# Side-chain replacements in a minibinder against a DUF3179 domain-containing protein

Target, a DUF3179 domain-containing protein from Gammaproteobacteria: MFNTPFNDIRLKNKQEVLALRFAGAPKNQLAIDTQFLIENPLYTNKVGQQKLIVLTDNTGANRVYDPEEVLLIHYDQDTTLTDNKGNRWLLTEGALTAADGKQLKRLPYHRAFWFGWYATYPNTRLIK

Starting binder, 84 residues: MTKFEKDVIEYFKKKGLYFIFLINDYPYITFYFVDKNGQLYEYKYDEILDKRSFRKIDIDKDKYPFPLSKEQFKQLVKIWLEDN

The predicted pose of the binder on its target:
């Protein structure tokens, strides 16, 4: 049984993924190749009903936030984002903060090797 | 990966503990490692309070983070360690 889960060829077994699951959506999981995130430093998706944005800075660090109803369209890969209405947002570890004080909070994420994530959640979505 | 995450993983790798996954739920970062014998360890850090803990996980008694059975987890770890 266990030798079979390691043969998913979509990604190499020891490739790292940033991975997401939420208690409110236990049947839905998302794994994202970390190289894909380097190439897509402002990345939006959804797990169950939870919208999320993954930001990758110029050092390769990933952070995940709840965008709520905000459409972020530009990230300088440092601390500044811009939404579709021209508002600026400041990135900190705990939140993205607009000038009016509105905050978009961090979401929990996992970091794992692909083989471990796939063995645990064989029906996971994979973005590569 | 953040610099902190990389630094922690490298620190424990030098002590013979191999990273398997982490959960980042600001301000908490929880890392899981295994040694060469398959013993599971947990390192937990609170970014606001600058507090840390490190402990062995007894997968037969403690709640562990995977939905796999404990037997499946042990076998997965064994295969992982043999490949390294």
């Amino acid at each position: 049984m266990f030798n079979t889960p390691f043969n998913d060829i979509r990604l190499k077994n020891k490739q790292e993924v940033l991975a997401l699951r939420f208690a409110g959506a236990p049947k839905n999981q998302l794994a994202i190749d970390t190289q894909f995130l380097i190439e897509n430093p402002l990345y939006t998706n959804k797990v169950g009903q939870q919208k999320l944005i993954v930001l990758t800075d110029n050092t390769g660090a990933n952070r995940v936030y709840d965008p709520e109803e905000v459409l972020l369209i530009h990230y300088d890969q440092d601390t500044t984002l811009t939404d579709n209405k021209g508002n600026r947002w400041l990135l900190t570890e705990g939140a993205l903060t607009a000038a009016d004080g509105k905050q978009l909070k961090r979401l929990p994420y996992h970091r794992a090797f692909w083989f471990g994530w796939y063995a645990t959640y064989p029906n996971t979505r994979l973005i590569k | 990966m953040t610099k902190f995450e990389k630094d922690v993983i490298e620190y424990f790798k030098k002590k013979g503990l191999y990273f398997i996954f982490l959960i980042n739920d600001y301000p908490y970062i929880t890392f899981y490692f295994v040694d060469k014998n398959g013993q599971l360890y947990e390192y937990k850090y609170d970014e606001i309070l600058d507090k840390r803990s490190f402990r062995k996980i007894d997968i037969d008694k403690d709640k562990y983070p995977f939905p796999l059975s404990k037997e499946q987890f042990k076998q997965l770890v064994k295969i992982w360690l043999e490949d390294n």

The site centers on a target strand running from Tyr109 to Phe113, followed by a helix bearing Phe115 and Thr120. The binder's first strand pairs with that strand through backbone hydrogen bonds, while its second helix lies against target Phe2, Phe6 and Phe115.

All structures and outcomes here come from a prediction model, so real binding may differ. Each mutant is built on the best design so far, the incumbent, and compared with it.

## Q72S+F73L

With Q72S+F73L, the binder is predicted to grip the target better, and both replacements carry forward. In the second helix, Gln72 rests against target Phe2, whereas the shorter serine only grazes target Phe6. Position 73 has no lasting target contact as either residue.

Elsewhere, binder Leu22 and Trp80 gain backbone hydrogen bonds to target His110 and Lys14, while binder Met1 and Glu5 lose bonds to target Gly60 and Tyr109. The binder may be settling differently, but neither replacement can take the credit alone.

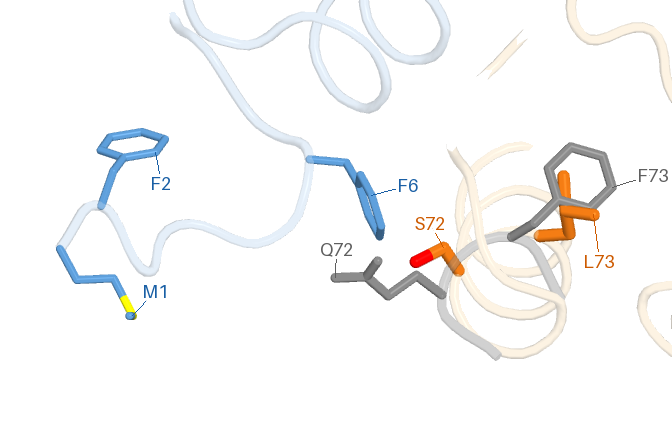
Q72S+F73L near target Met1, Phe2 and Phe6, with old side chains gray, new ones orange and target residues blue. Here and below, any dashes link polar atoms that lie close in one sampled model; the discussion ignores those that don't recur across predictions.

## F21M+N84D

Binding-wise, F21M+N84D is predicted to be improved, so it becomes the incumbent. On the binder's first strand, Phe21 touches target Ala112; methionine also reaches Trp117 and Thr120. A flexible hydrophobic chain plausibly fits between the target's strand and helix more easily than a rigid ring.

Nearby, binder Pro65 gains a backbone hydrogen bond to target Tyr121, and binder Phe66 takes over from Pro67 against target Thr120. The binder's last residue, 84, only brushes target Lys14 in either form.

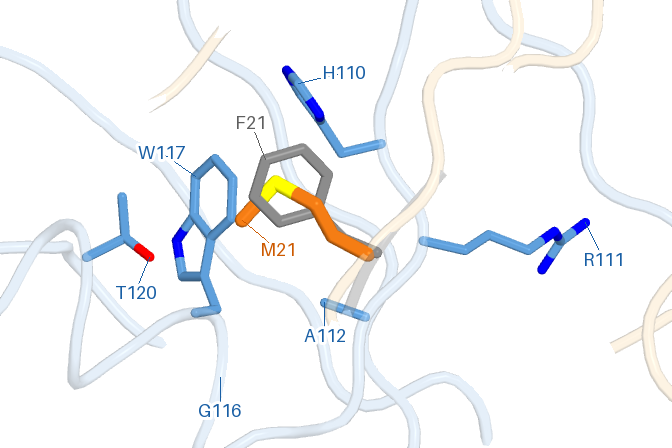
F21M with target His110, Ala112, Trp117 and Thr120 among the surrounding residues.

## I23L+P67K

In the I23L+P67K mutant, predicted recognition of the target is improved over the incumbent, and both replacements stay. Strand position 23 contacts target His110 before and after, and loop position 67 remains marginal against target Thr120. What changes is that binder Met21 and Pro65 now also meet His110. Moving the side-chain branch away from the backbone may let these neighbors close around the histidine, though losing the proline could contribute too.

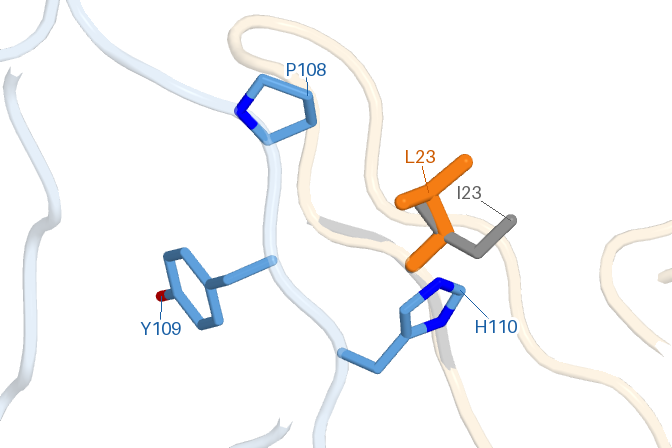
I23L beside target Pro108, Tyr109 and His110.

## S53T+L81K

The model says S53T+L81K leaves the interface intact, and the incumbent stays. Neither position 53, on the binder's fourth strand, nor 81, on its second helix, keeps in contact with the target before or after. That probably explains why even a new charge makes little difference.

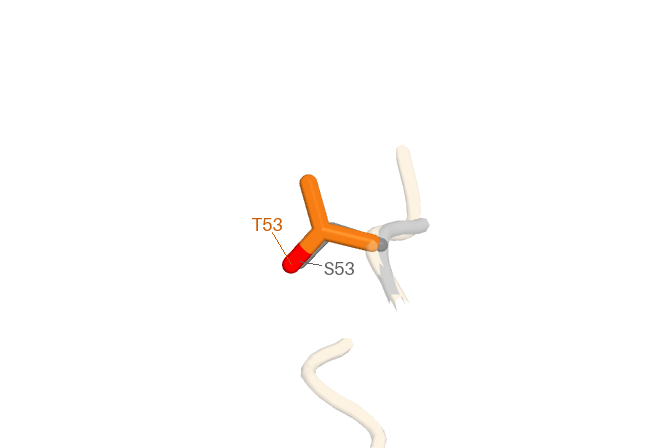
S53T, with no target residue close enough to draw.

## L76I+D84Y

With L76I+D84Y, the binder is expected to grip the target worse, so the pair is dropped. From the second helix, Leu76 spans target Phe6, Phe115 and Ala119, while isoleucine retains only Phe115. The two are isomers, which suggests shape matters here as well as hydrophobicity. Binder Tyr84 also gives up the faint contact with target Lys14, and binder Trp80 loses its backbone hydrogen bond to that lysine.

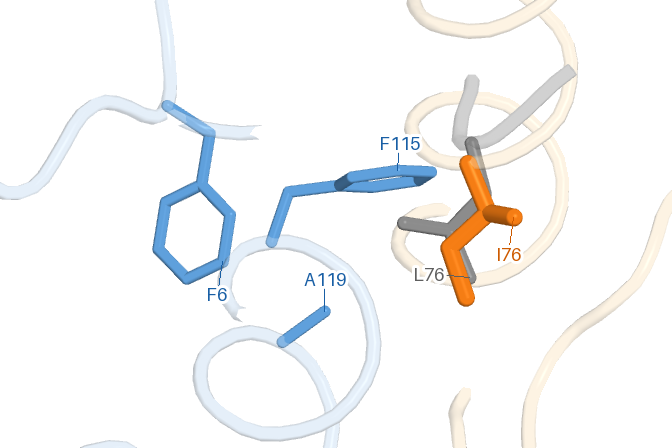
L76I among target Phe6, Phe115 and Ala119.

## E5T+I79M

Predicted binding of E5T+I79M is essentially unchanged, and it is not kept. In the binder's first helix, Glu5 forms a salt bridge with target Arg111 that threonine cannot make. In the second helix, methionine preserves the contacts of Ile79 with target Phe6 and Phe115. Unless the effects cancel, the salt bridge seems dispensable and position 79 accepts another hydrophobic shape.

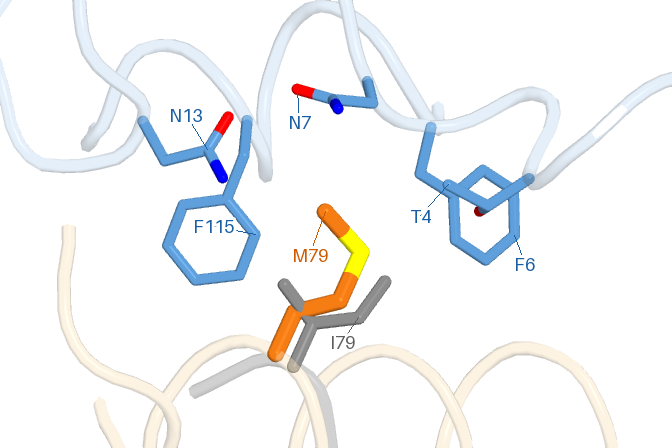
I79M near target residues including Phe6, Asn13 and Phe115.

## N24D+S72Q

In the N24D+S72Q mutant, modelled recognition about equals that of the incumbent, which remains in place. Binder Asn24 hydrogen-bonds to target Arg106 and Tyr109. Aspartate keeps the Tyr109 bonds and forms salt bridges with Arg106 and Arg111, and binder Asp84 gains one with target Lys14. These bring no net benefit, perhaps because charged groups must shed water to pair.

Restored Gln72 touches target Phe6 just as serine does, which casts doubt on Ser72 as the source of the earlier gain.

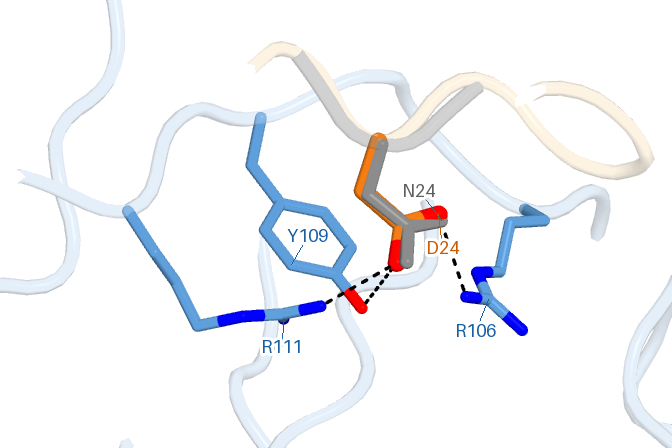
N24D with target Arg106, Tyr109 and Arg111.

## L22M+Y26V

The model says L22M+Y26V weakens the interface, and it is discarded. Methionine keeps the backbone hydrogen bonds of Leu22 and its contact with target Arg111. In the loop after the strand, binder Tyr26 lies against target Glu93 and Arg106, but the smaller valine reaches only Arg106. That lost coverage is the visible cost, although a poorer fit at 22 cannot be excluded.

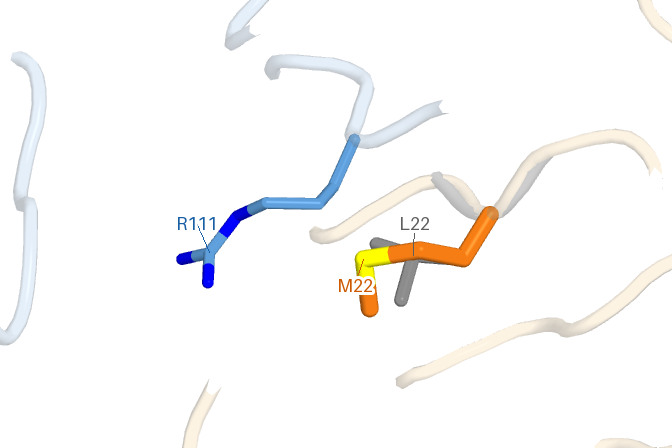
L22M next to target Arg111.

## M21F+D84N

With M21F+D84N, the predicted grip on the target is worse, so the incumbent stands. This mutant reverses an earlier pair of replacements. Binder Phe21 still touches target His110, Ala112 and Thr120 but misses Trp117, and Asn84 stays at the fringe of target Lys14. The contacts point toward Met21, but because the same positions change together again, a role for the charge at 84 remains possible.

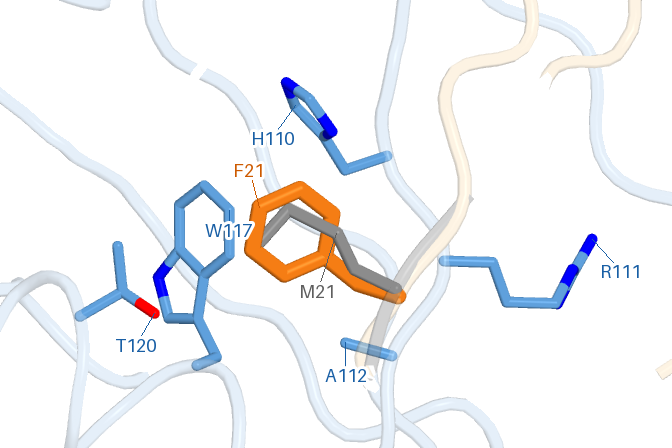
M21F facing target His110, Arg111, Ala112, Trp117 and Thr120.

## M1Y+L23N

Binding-wise, M1Y+L23N is computed to be impaired, and it is set aside. At the binder's N-terminus, tyrosine reproduces the contacts of Met1 with target Glu16 and Arg111. Binder Asn23 still meets target His110, but binder Met21 no longer does, and binder Phe19 loses target Ala112. A small polar amide may support the hydrophobic face of this strand less well than leucine.

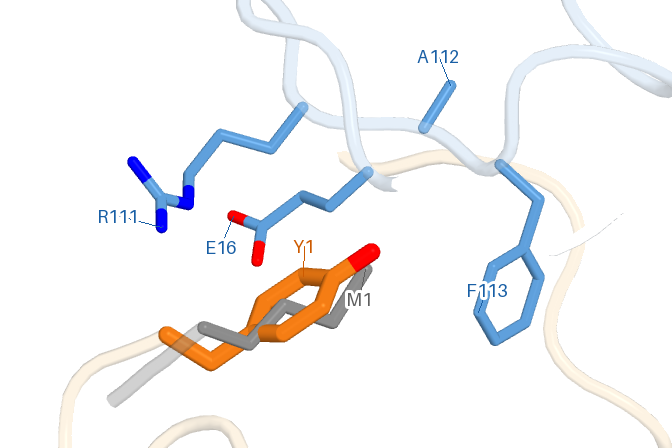
M1Y near target Glu16, Arg111, Ala112 and Phe113.

## L23Q+W80H

In the L23Q+W80H mutant, predicted recognition is poorer than in the incumbent, so neither replacement is kept. Binder Gln23 maintains contact with target His110, again with a polar group in place of a hydrocarbon. Late in the second helix, Trp80 lies against target Lys14, Phe113 and Phe115. Histidine keeps the phenylalanines and the backbone hydrogen bond but no longer nestles against the lysine. Both replacements reduce nonpolar surface, and either could be responsible.

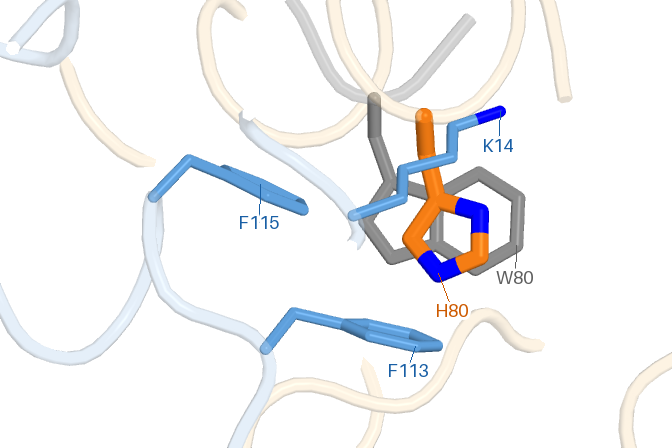
W80H with target Lys14, Phe113 and Phe115.

## M21F+L22I

The model says M21F+L22I weakens the interface, and the incumbent is retained. Binder Ile22 makes the same contacts as leucine. This time binder Phe21 does reach target Trp117, and adds Gly116, but loses His110. Binder Pro65 and Phe66 also let go of target Tyr121 and Thr120.

Touching Trp117 is therefore not enough. A reading that fits both Phe21 mutants is that methionine can reach His110 and Trp117 together, while the ring manages one or the other.

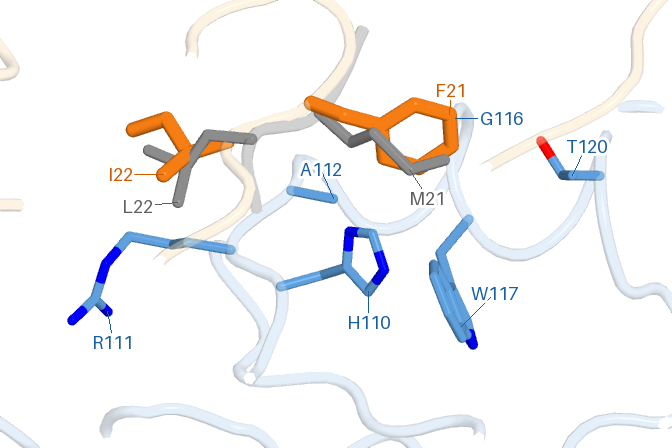
M21F+L22I along target His110, Arg111 and Ala112, with Gly116, Trp117 and Thr120 nearby.

## L22K+Q75E

With L22K+Q75E, the binder is predicted to grip the target far worse, and the pair is rejected. Binder Lys22 puts a positive charge beside target Arg111 and loses the backbone hydrogen bond to His110. The salt bridge from binder Glu5 to Arg111 disappears, as do the contacts of binder Met1 with target Glu16, despite a new backbone bond between binder Ile20 and target Phe113.

Repulsion at the center of the paired strands is a likely cause. However, binder Glu75 still touches target Phe6, and a charge against that ring may cost something too.

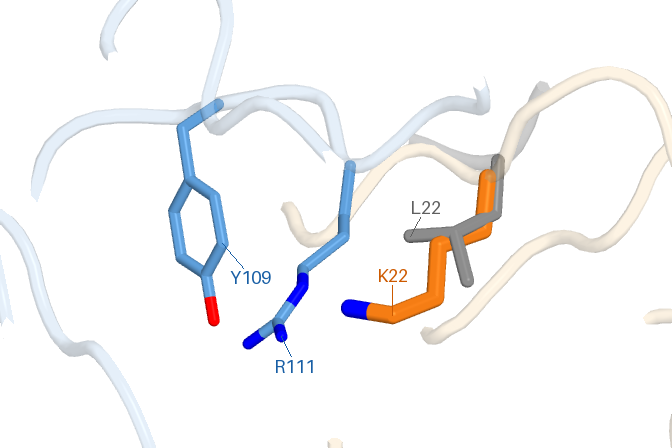
L22K beside target Tyr109 and Arg111.

## N24Q+L68I

Binding-wise, N24Q+L68I is expected to be unchanged, and it does not displace the incumbent. Binder Gln24 loses the side-chain hydrogen bonds to target Arg106 and Tyr109, yet keeps its backbone pairing and contact with Tyr109. Those retained interactions seem to be the useful ones. Binder loop residue 68 only skims the target helix as either leucine or isoleucine.

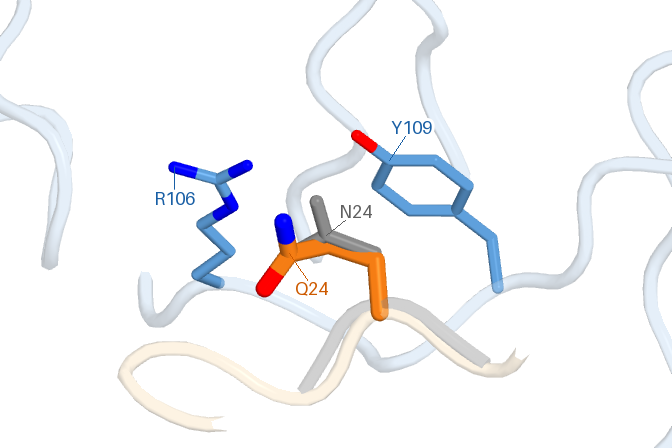
N24Q near target Arg106 and Tyr109.

## L23N+W80I

In the L23N+W80I mutant, computed recognition falls below that of the incumbent, so it goes no further. Binder Asn23 still touches target His110. Binder Ile80 keeps the backbone hydrogen bond to target Lys14, but its side chain meets only Phe113, leaving Phe115 and the lysine. At the far end of the chain, binder Met1 loses target Glu16 and binder Glu5 loses its salt bridge. Isoleucine is probably too small to stand in for tryptophan, though the polar residue at 23 again clouds the attribution.

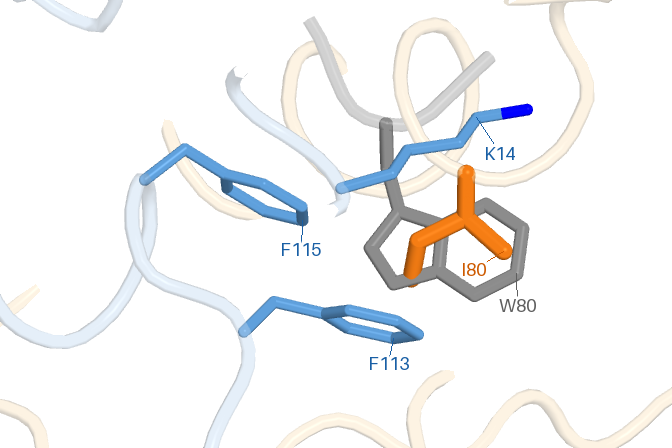
W80I facing target Lys14, Phe113 and Phe115.

## E5Y+N24L

The model says E5Y+N24L leaves the interface about as strong, and the incumbent stays. Binder Tyr5 leans on target Arg111 in place of the salt bridge. Binder Leu24 has no polar side chain but still pairs with target Tyr109 through its backbone. Along the strand, binder Ile20 gains contacts while Phe19 and Met21 lose some, so the loss of Met21's contact with target His110 is not always costly. Neither replaced position appears to need its polar group.

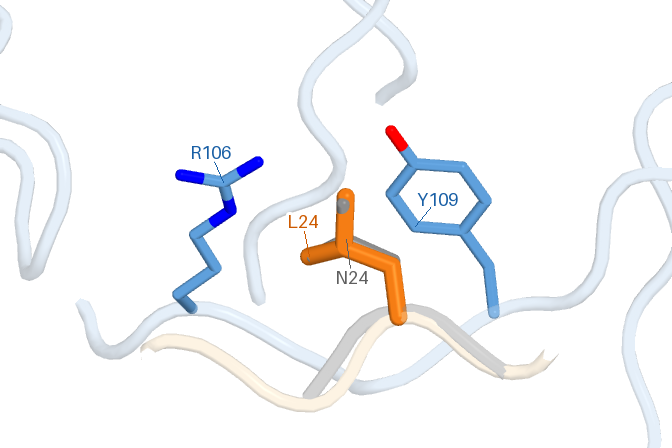
N24L beside target Arg106 and Tyr109.

## F66L+L76A

With F66L+L76A, the modelled grip on the target is worse, and the pair is dropped. Binder Ala76 retains target Phe6 but cannot reach Phe115 or Ala119. In the preceding loop, Leu66 only brushes target Thr120, where phenylalanine sits firmly, and binder Met21 loses target His110 and Thr120. Binder Ile20 and Leu68 pick up new contacts, but these apparently cannot make up for two smaller hydrophobic side chains.

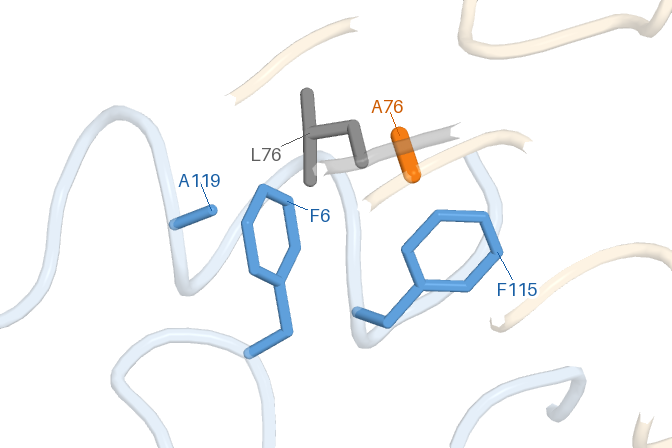
L76A with target Phe6, Phe115 and Ala119.

## E5D+K6M

Predicted binding of E5D+K6M is about unchanged, and it is not adopted. Binder Asp5 preserves the salt bridge with target Arg111 despite being shorter. Next to it, methionine gives up the slight contact of Lys6 with target Glu16, while binder Met1 gains target Ala112. This part of the first helix again looks tolerant.

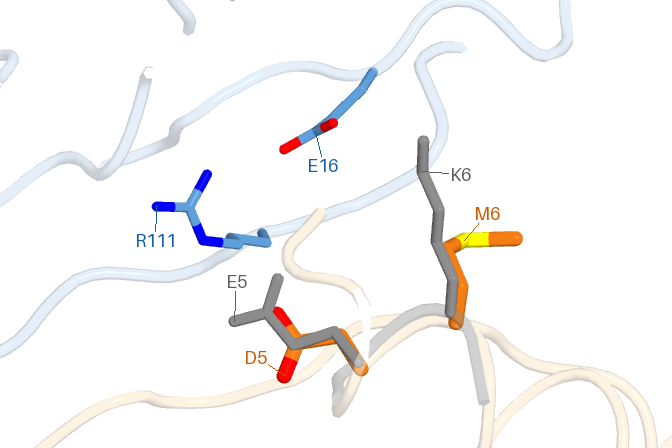
E5D+K6M near target Glu16 and Arg111.

## The best design

The best design carries F21M+I23L+P67K+Q72S+F73L+N84D. It is predicted to bind far better than the start, and the model is confident in its interface.

Final sequence: MTKFEKDVIEYFKKKGLYFIMLLNDYPYITFYFVDKNGQLYEYKYDEILDKRSFRKIDIDKDKYPFKLSKESLKQLVKIWLEDD

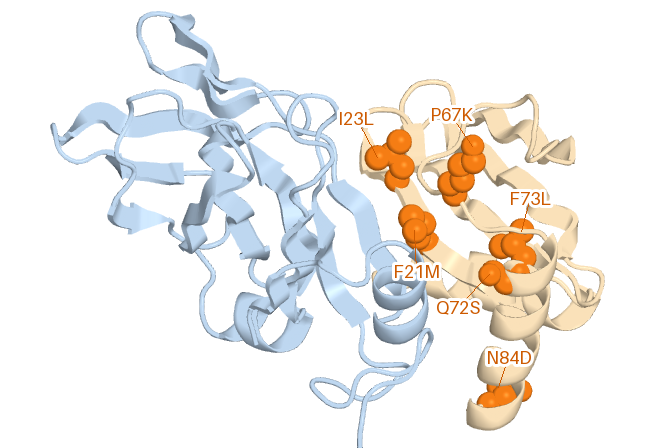
The whole final complex, with the target pale blue, the binder pale orange and the side chains that differ from the start as orange spheres.

## What this target wants

The predictions favor a binder strand that pairs, through positions 22 and 24, with the backbone of target Tyr109 to Arg111 and presents well-fitted hydrophobic side chains. That means flexible methionine at 21, bridging target His110 and Trp117, leucine at 22 against Arg111, and leucine at 23 against His110. Aromatic binder residues at 26 and 66 appear useful for covering the edges.

On the binder's second helix, they favor leucine at 76 and a large tryptophan at 80, with isoleucine or methionine at 79. Together these cover target Phe6, Phe113, Phe115 and Lys14. Binder positions 5 and 24 accept varied side chains, and extra salt bridges bring no evident gain.

Because replacements came in pairs, these preferences are inferences. On that basis, avoid phenylalanine at 21, polar residues at 23, and smaller or differently branched side chains at 76 and 80. Be especially wary of a positive charge at 22 beside target Arg111, which, together with Q75E, gives the largest predicted loss.